# Side-chain swaps in a minibinder against a DUF5615 protein

The binder covered a largely nonpolar helix face and neighboring strands, edged with charged residues, on a DUF5615 domain-containing protein from Candidatus Curtissbacteria. All structures and binding effects described here were predicted, not measured.

Target sequence: MKKIKTYYLDANCSYLSSYLRKQGSRVIETSRSRKFWHRDEREYLSDINKENAIFITQDTEFIQDLVTDRTAHSGVIYVDNKMDLQKRIDYVANAVVLVQAFTENAESNIKNKIIFSDENGIYITDGYTNYIFVSWSKLEE

Starting binder: MISKLNFDDMVLEQIPDDDSPDDYLNWEVVVHFYDGDELRSIRFKNFRAFARFFAAAFAYEEKHGEPPEVDVDTPKLVD

The predicted pose of the binder on its target:
Amino acid sequence: MKKIKTYYLDANCSYLSSYLRKQGSRVIETSRSRKFWHRDEREYLSDINKENAIFITQDTEFIQDLVTDRTAHSGVIYVDNKMDLQKRIDYVANAVVLVQAFTENAESNIKNKIIFSDENGIYITDGYTNYIFVSWSKLEE
Amino acid sequence: MISKLNFDDMVLEQIPDDDSPDDYLNWEVVVHFYDGDELRSIRFKNFRAFARFFAAAFAYEEKHGEPPEVDVDTPKLVD
């Protein structure tokens, strides 16, 4: 049986909601839920972890704090808001495929892993080791 | 051919399909890595196939403390 991952969207990531829902994911937009209003991400991260859900955020400081403090989490996708909108959507599409693959494998999980990207590609990291590198090799420049 | 996977310098390329320039999740994927001094390449039908392979290889390394051996011609882990 295929397990469906839930994605919690930070307030500034709500633009991803329709794409993720179309791809069959369960989506919770924190900006649209009174449970999360006026709460810091750190306060509701435990709710996300309890559900074994993925948090999608553009908050660089939050990501840096997760790594520095070794805060436990059930997986985070970081989106660089300086990327073009289409590139951000394409990157998230790859990230969701990676999360799904980890979820389908009974001996793997995305816990304490952060998916991020830079000008060279997409990475998974635990804050110490970058595990994959997807090239943005764009023959079209 | 059986090779030992190496995560440290793994490089992944998505091969553009001229007929489907916007559908890059369905583009072929080629992964390059070194087994010792020998460059190896594994070809996957799409990013999903690579992602499944990678998840299995990652789980192996977490369990055993070293990367798995892989069949580069029929991309799968060697049990």

Each variant was compared with the parent sequence, the best design up to that point. Swapped residues belong to the binder, and their contact partners to the target.

## The binder helix

The first variant combined F47H, F50V and A51F. F47 had rested against target N94, V97 and L98, F50 against I132, and A51 against V97 and L98. The variant was predicted to bind far worse and had no reliable pose. Lost aromatic surface or crowding at position 51 may have been responsible.

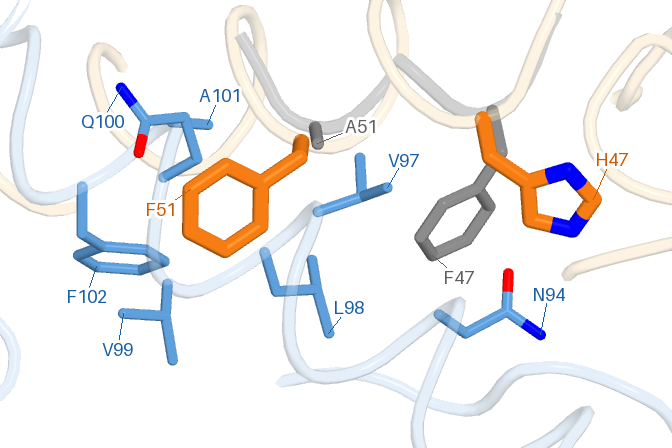
A51F and F47H overlaid on the parent's pose near target N94, V97 and L98, with old side chains gray, new ones orange and target residues blue. In every panel, a dashed line is a polar contact in that particular model; the text follows the consensus of the predictions, so the two can differ.

F47W came with F58D and K63H. In the same helix as F47, F58 had contacted target F102, K113 and Y131, while K63 had grazed E107. The combination was computed to be unfavorable. W47 added contact with I122 and a hydrogen bond to the N94 backbone. D58 formed a salt bridge with K113 but lost Y131, suggesting that a charge pair was a poor substitute for the ring.

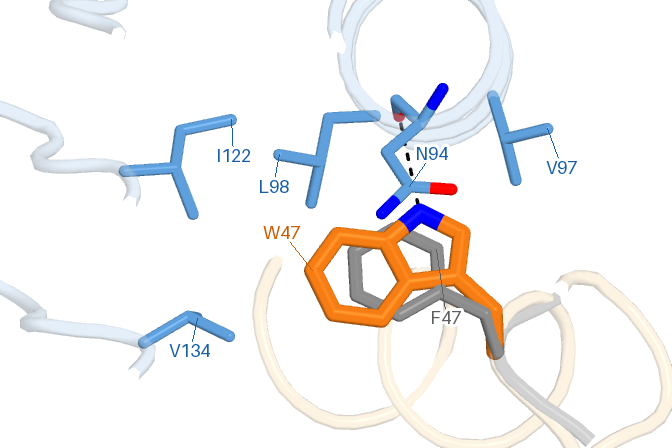
F47W beside target N94, V97, L98 and I122.

## Loop contacts and the helix edge

M10I and Y24K altered loop residues: M10 had brushed target F133, and Y24 had lain against D90, hydrogen-bonding to its backbone. This pair was predicted to bind better and became the parent sequence. K24 formed a salt bridge with D90. I10 met V134, and binder residues 10 and 12 made backbone hydrogen bonds with S135 and S137, respectively. Either the charge pair or the backbone pairing could explain the gain.

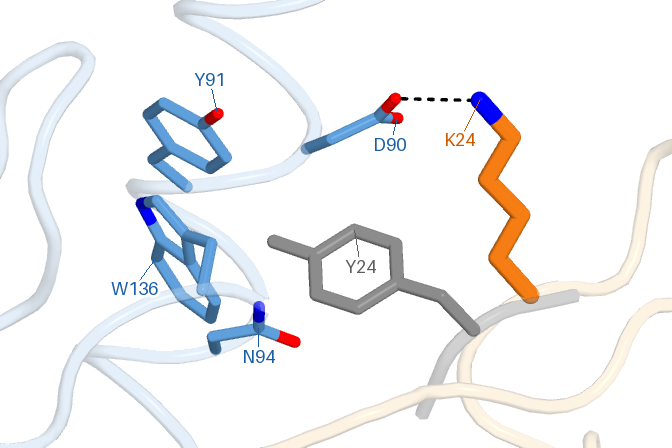
Y24K near target D90, Y91, N94 and W136.

K24Y reversed the swap opposite target D90, alongside H32Y and D79Q at positions without steady target contact. These swaps were expected to reduce affinity. Y24 hydrogen-bonded to D90 while the other sites stayed clear of the target, suggesting that lysine suited this acidic spot better.

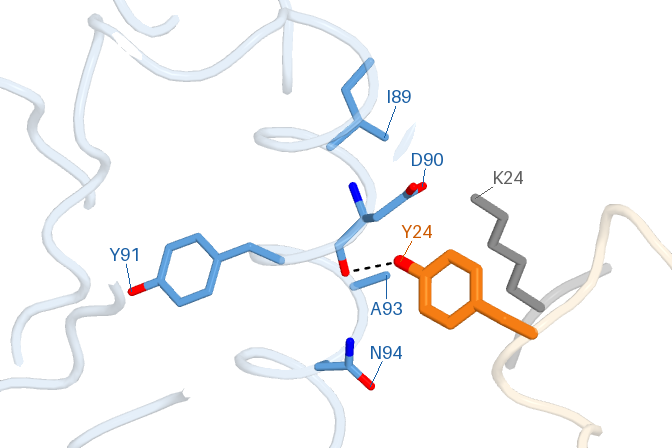
K24Y near target D90, A93 and N94.

I10K, R48E and A56S replaced residues that had touched target V134 and S135, V97, and (lightly) N105, respectively. Predicted binding was essentially unchanged. K10 lost the backbone bond to S135 and E48 only skimmed V97, but S56 hydrogen-bonded to N105. Losses and gains may have canceled.

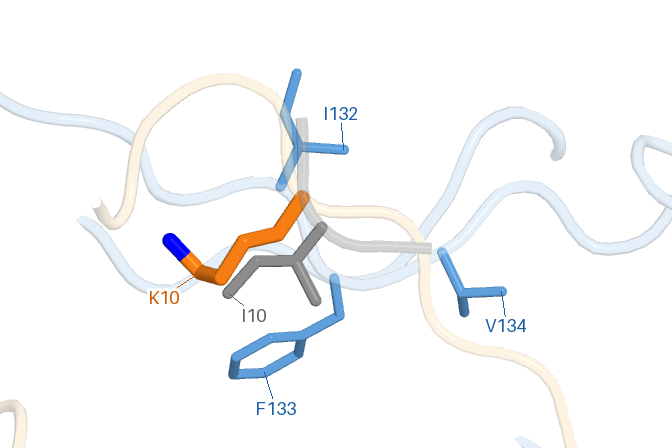
I10K beside target I132, F133 and V134.

## Aromatic positions of the helix

F47Y was paired with A59S. F47 had covered target N94, V97 and L98, and A59 had touched E107. The pair was computed to be about neutral. Y47 gave up L98 but hydrogen-bonded to the N94 backbone, and S59 shifted to S108. Keeping a six-membered ring probably preserved the fit.

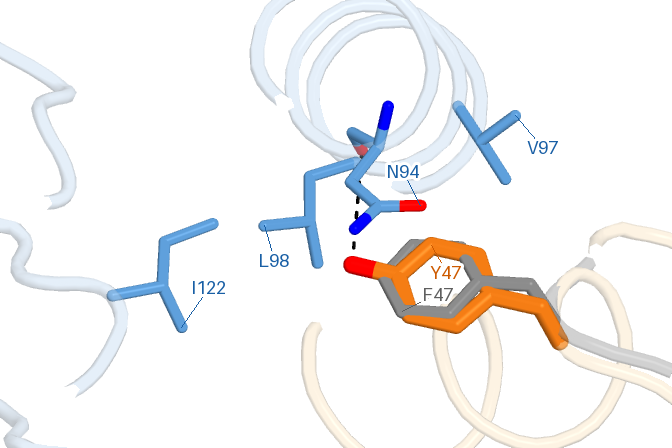
F47Y among target N94, V97, L98 and I122.

Another variant combined F47Y with F58Y, whose original ring had met target F102, K113, Y131 and I132. Expected affinity stayed about the same. Y47 retained the phenylalanine's partners. Y58 lost Y131 and I132, while binder F54 gained F102 and I124, perhaps in compensation.

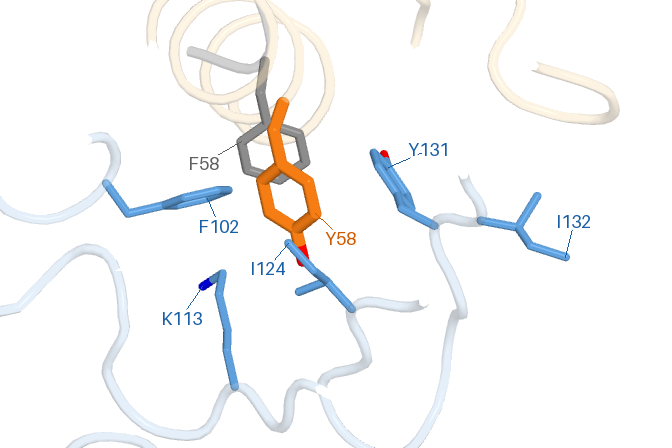
F58Y among target F102, K113, Y131 and I132.

K24N and F47H replaced the lysine paired with target D90 and the ring covering N94, V97 and L98. The result was a much poorer predicted binder, with no dependable placement. Asparagine cannot form a salt bridge, and histidine is smaller and more polar than phenylalanine, so both could have contributed.

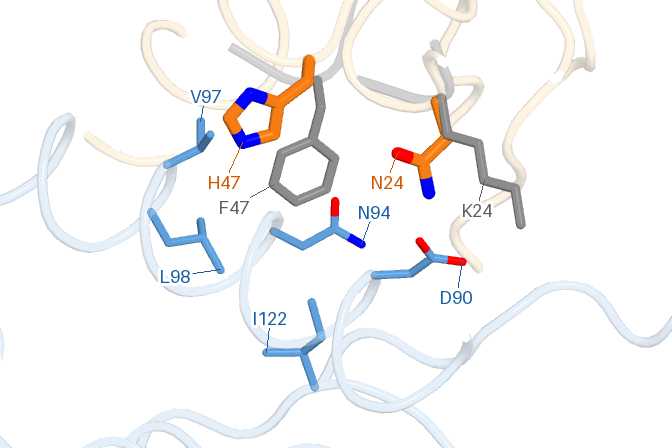
F47H and K24N overlaid on the parent's pose near target D90, N94, V97 and L98.

## The binder strand and the helix face

I10T, L12S and A51R were tested together. I10 and the strand residue L12 had contacted target V134 and hydrogen-bonded to the adjoining backbone, L12 had also touched W136, and A51 had faced V97 and L98. The swaps were predicted to destabilize the complex greatly, and the pose became uncertain. Each put a polar group against nonpolar surface, a plausible cause.

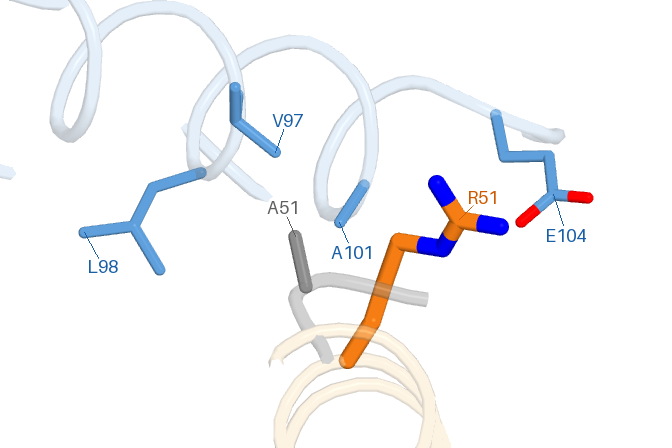
A51R near target V97, L98, A101 and E104.

The next variant carried F7M, L25I and F54N. F7 had grazed target F133, L25 had contacted A93, N94 and V97, and F54 had covered I132 and V134. It was predicted to bind much worse. M7 brushed I132, I25 lost A93, N54 made only glancing contacts, and I10 lost its backbone bond. Removing the F54 ring was a likely, though unisolated, cause.

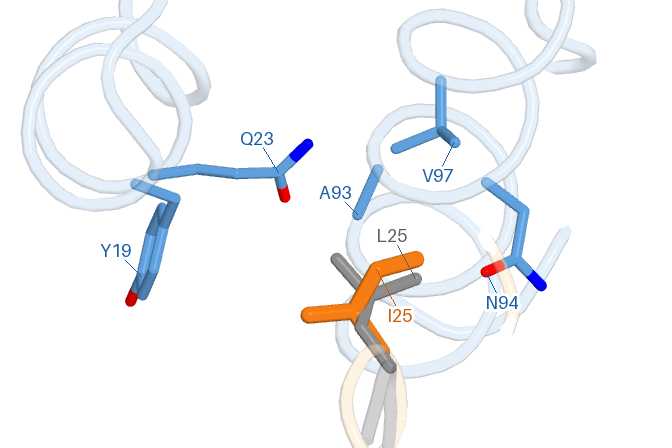
L25I near target A93, N94 and V97.

V11A shortened a strand residue touching target S137, and A55D replaced a helix residue facing A101 and F102. Together they were computed to be strongly unfavorable, leaving no trustworthy pose. Burying a carboxylate against those nonpolar residues would probably be costly.

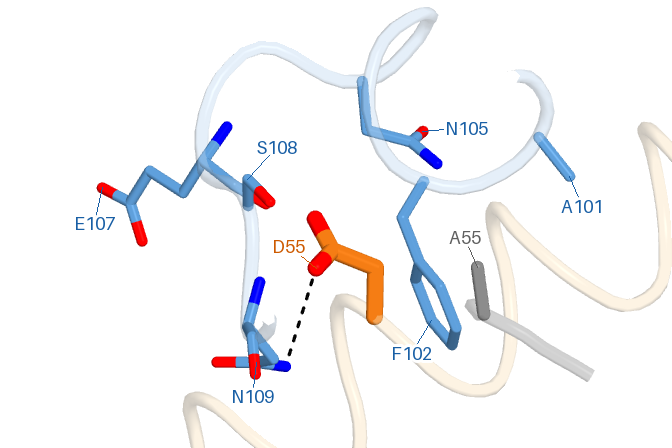
A55D near target A101, F102 and N105.

L12V, K24E and A51V changed residues that had met target V134 and W136, D90, and V97 and L98, respectively. Affinity was expected to fall sharply, and the binder could not be placed with confidence. Glutamate could repel D90, while valine might be too short at position 12 or too bulky at 51.

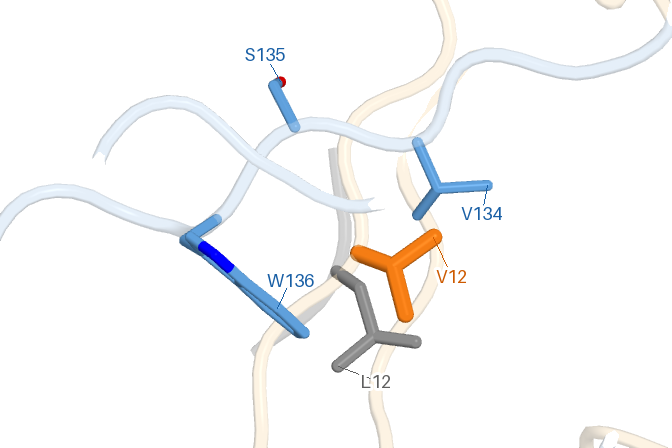
L12V overlaid on the parent's pose beside target V134, S135 and W136.

A51Q and A55Y enlarged the alanines facing target V97, L98, A101 and F102. This was a far poorer predicted binder, lacking a credible pose. The larger side chains probably kept the binder and target helices apart.

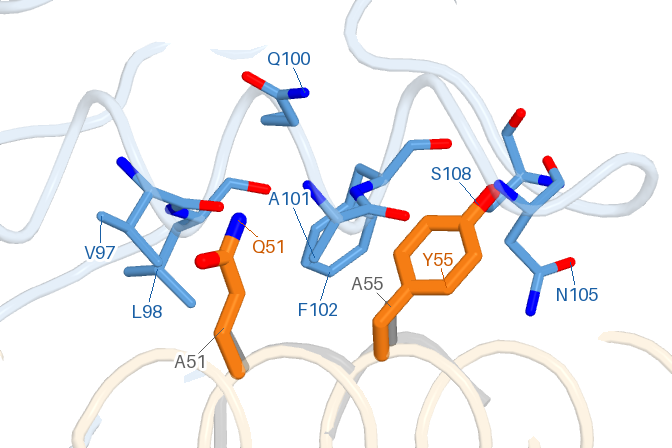
A55Y and A51Q overlaid on the parent's pose near target V97, L98, A101 and F102.

## The rim and core of the interface

E13N, D18P and A59D were introduced together. E13 had touched target S137, A59 had touched E107, and the loop residue D18 had no steady partner. The swaps were predicted to stabilize the complex and were carried forward. N13 kept S137, P18 remained out of contact, D59 skimmed N109, and binder R48 approached the like-charged target K2. These contacts did not explain the gain.

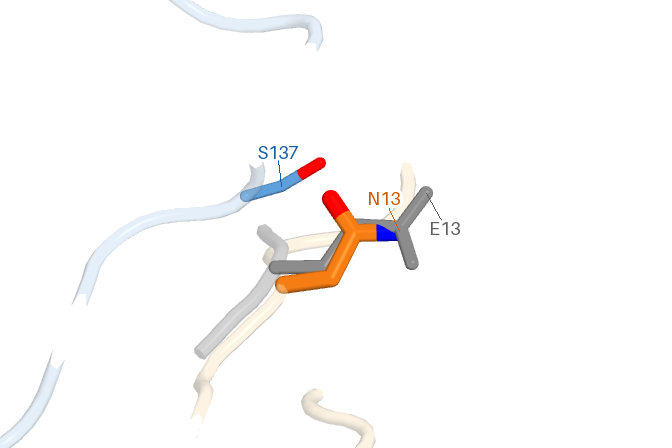
E13N beside target S137.

N26E, L39E and A56M changed positions with no steady target contact in the new parent sequence. The variant was predicted to bind worse. M56 reached target N105 and neither glutamate found a partner, while binder L25 lost A93 and F50 lost V134. The binder may have shifted off its nonpolar contacts.

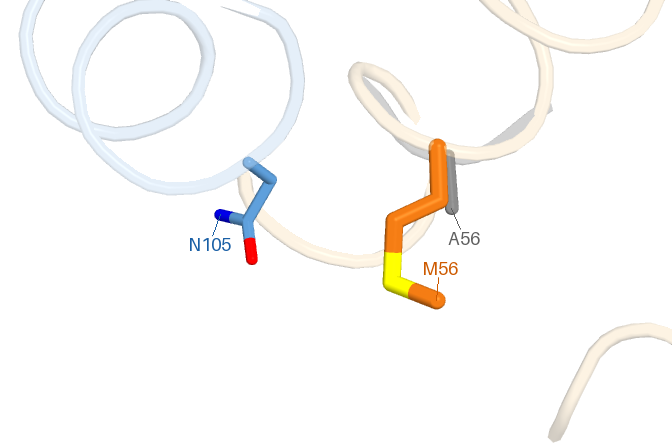
A56M beside target N105.

F47N and F58L removed the rings contacting target N94, V97, L98 and I122, and F102, K113, Y131 and I132, respectively. A large drop in affinity was predicted, and no pose was convincing. The smaller replacements probably left too much nonpolar surface uncovered.

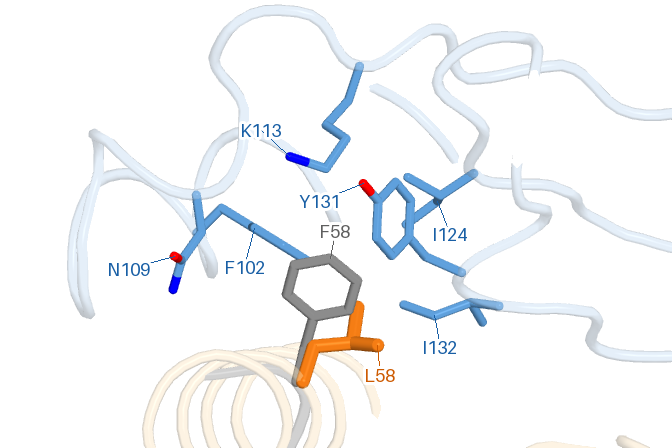
F58L overlaid on the parent's pose near target F102, K113, Y131 and I132.

## What the target wants from a binder

The best design carried M10I, E13N, D18P, Y24K and A59D. It was predicted to bind far better than the starting binder, with a confidently modelled interface.

Final binder: MISKLNFDDIVLNQIPDPDSPDDKLNWEVVVHFYDGDELRSIRFKNFRAFARFFAAAFDYEEKHGEPPEVDVDTPKLVD

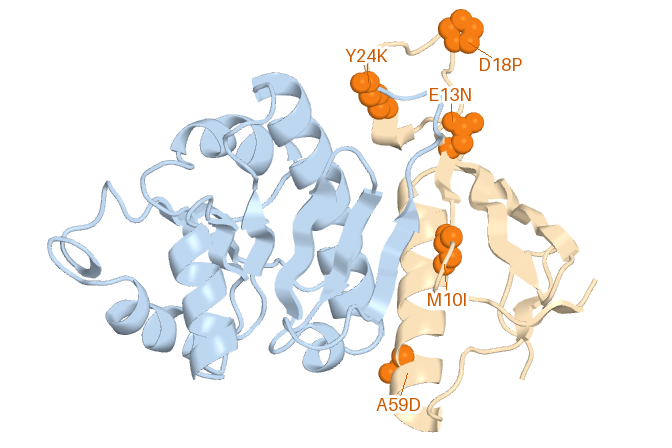
The final complex, with the target pale blue, the binder pale orange and side chains differing from the start as orange spheres.

Because swaps were always grouped, preferences at single positions remain inferences. The predictions favor a binder helix with aromatic rings at 47, 50, 54 and 58, covering target V97, L98, F102, I132 and V134. Tyrosine was tolerated at 47 and 58. Between the rings, they favor alanine at 51 and 55, where the helices approach closely.

Outside the helix, the predictions favor lysine at 24 opposite target D90, leucine at 25 against A93 and V97, and leucine at 12 against V134 and W136, with backbone pairing to S135 and S137. Binder R52 retained a salt bridge with target E104, and polar residues were accommodated at 13 and 59. The changes to avoid are larger or charged side chains at 51 and 55, small or strongly polar replacements for the rings, and loss of the positive charge facing D90.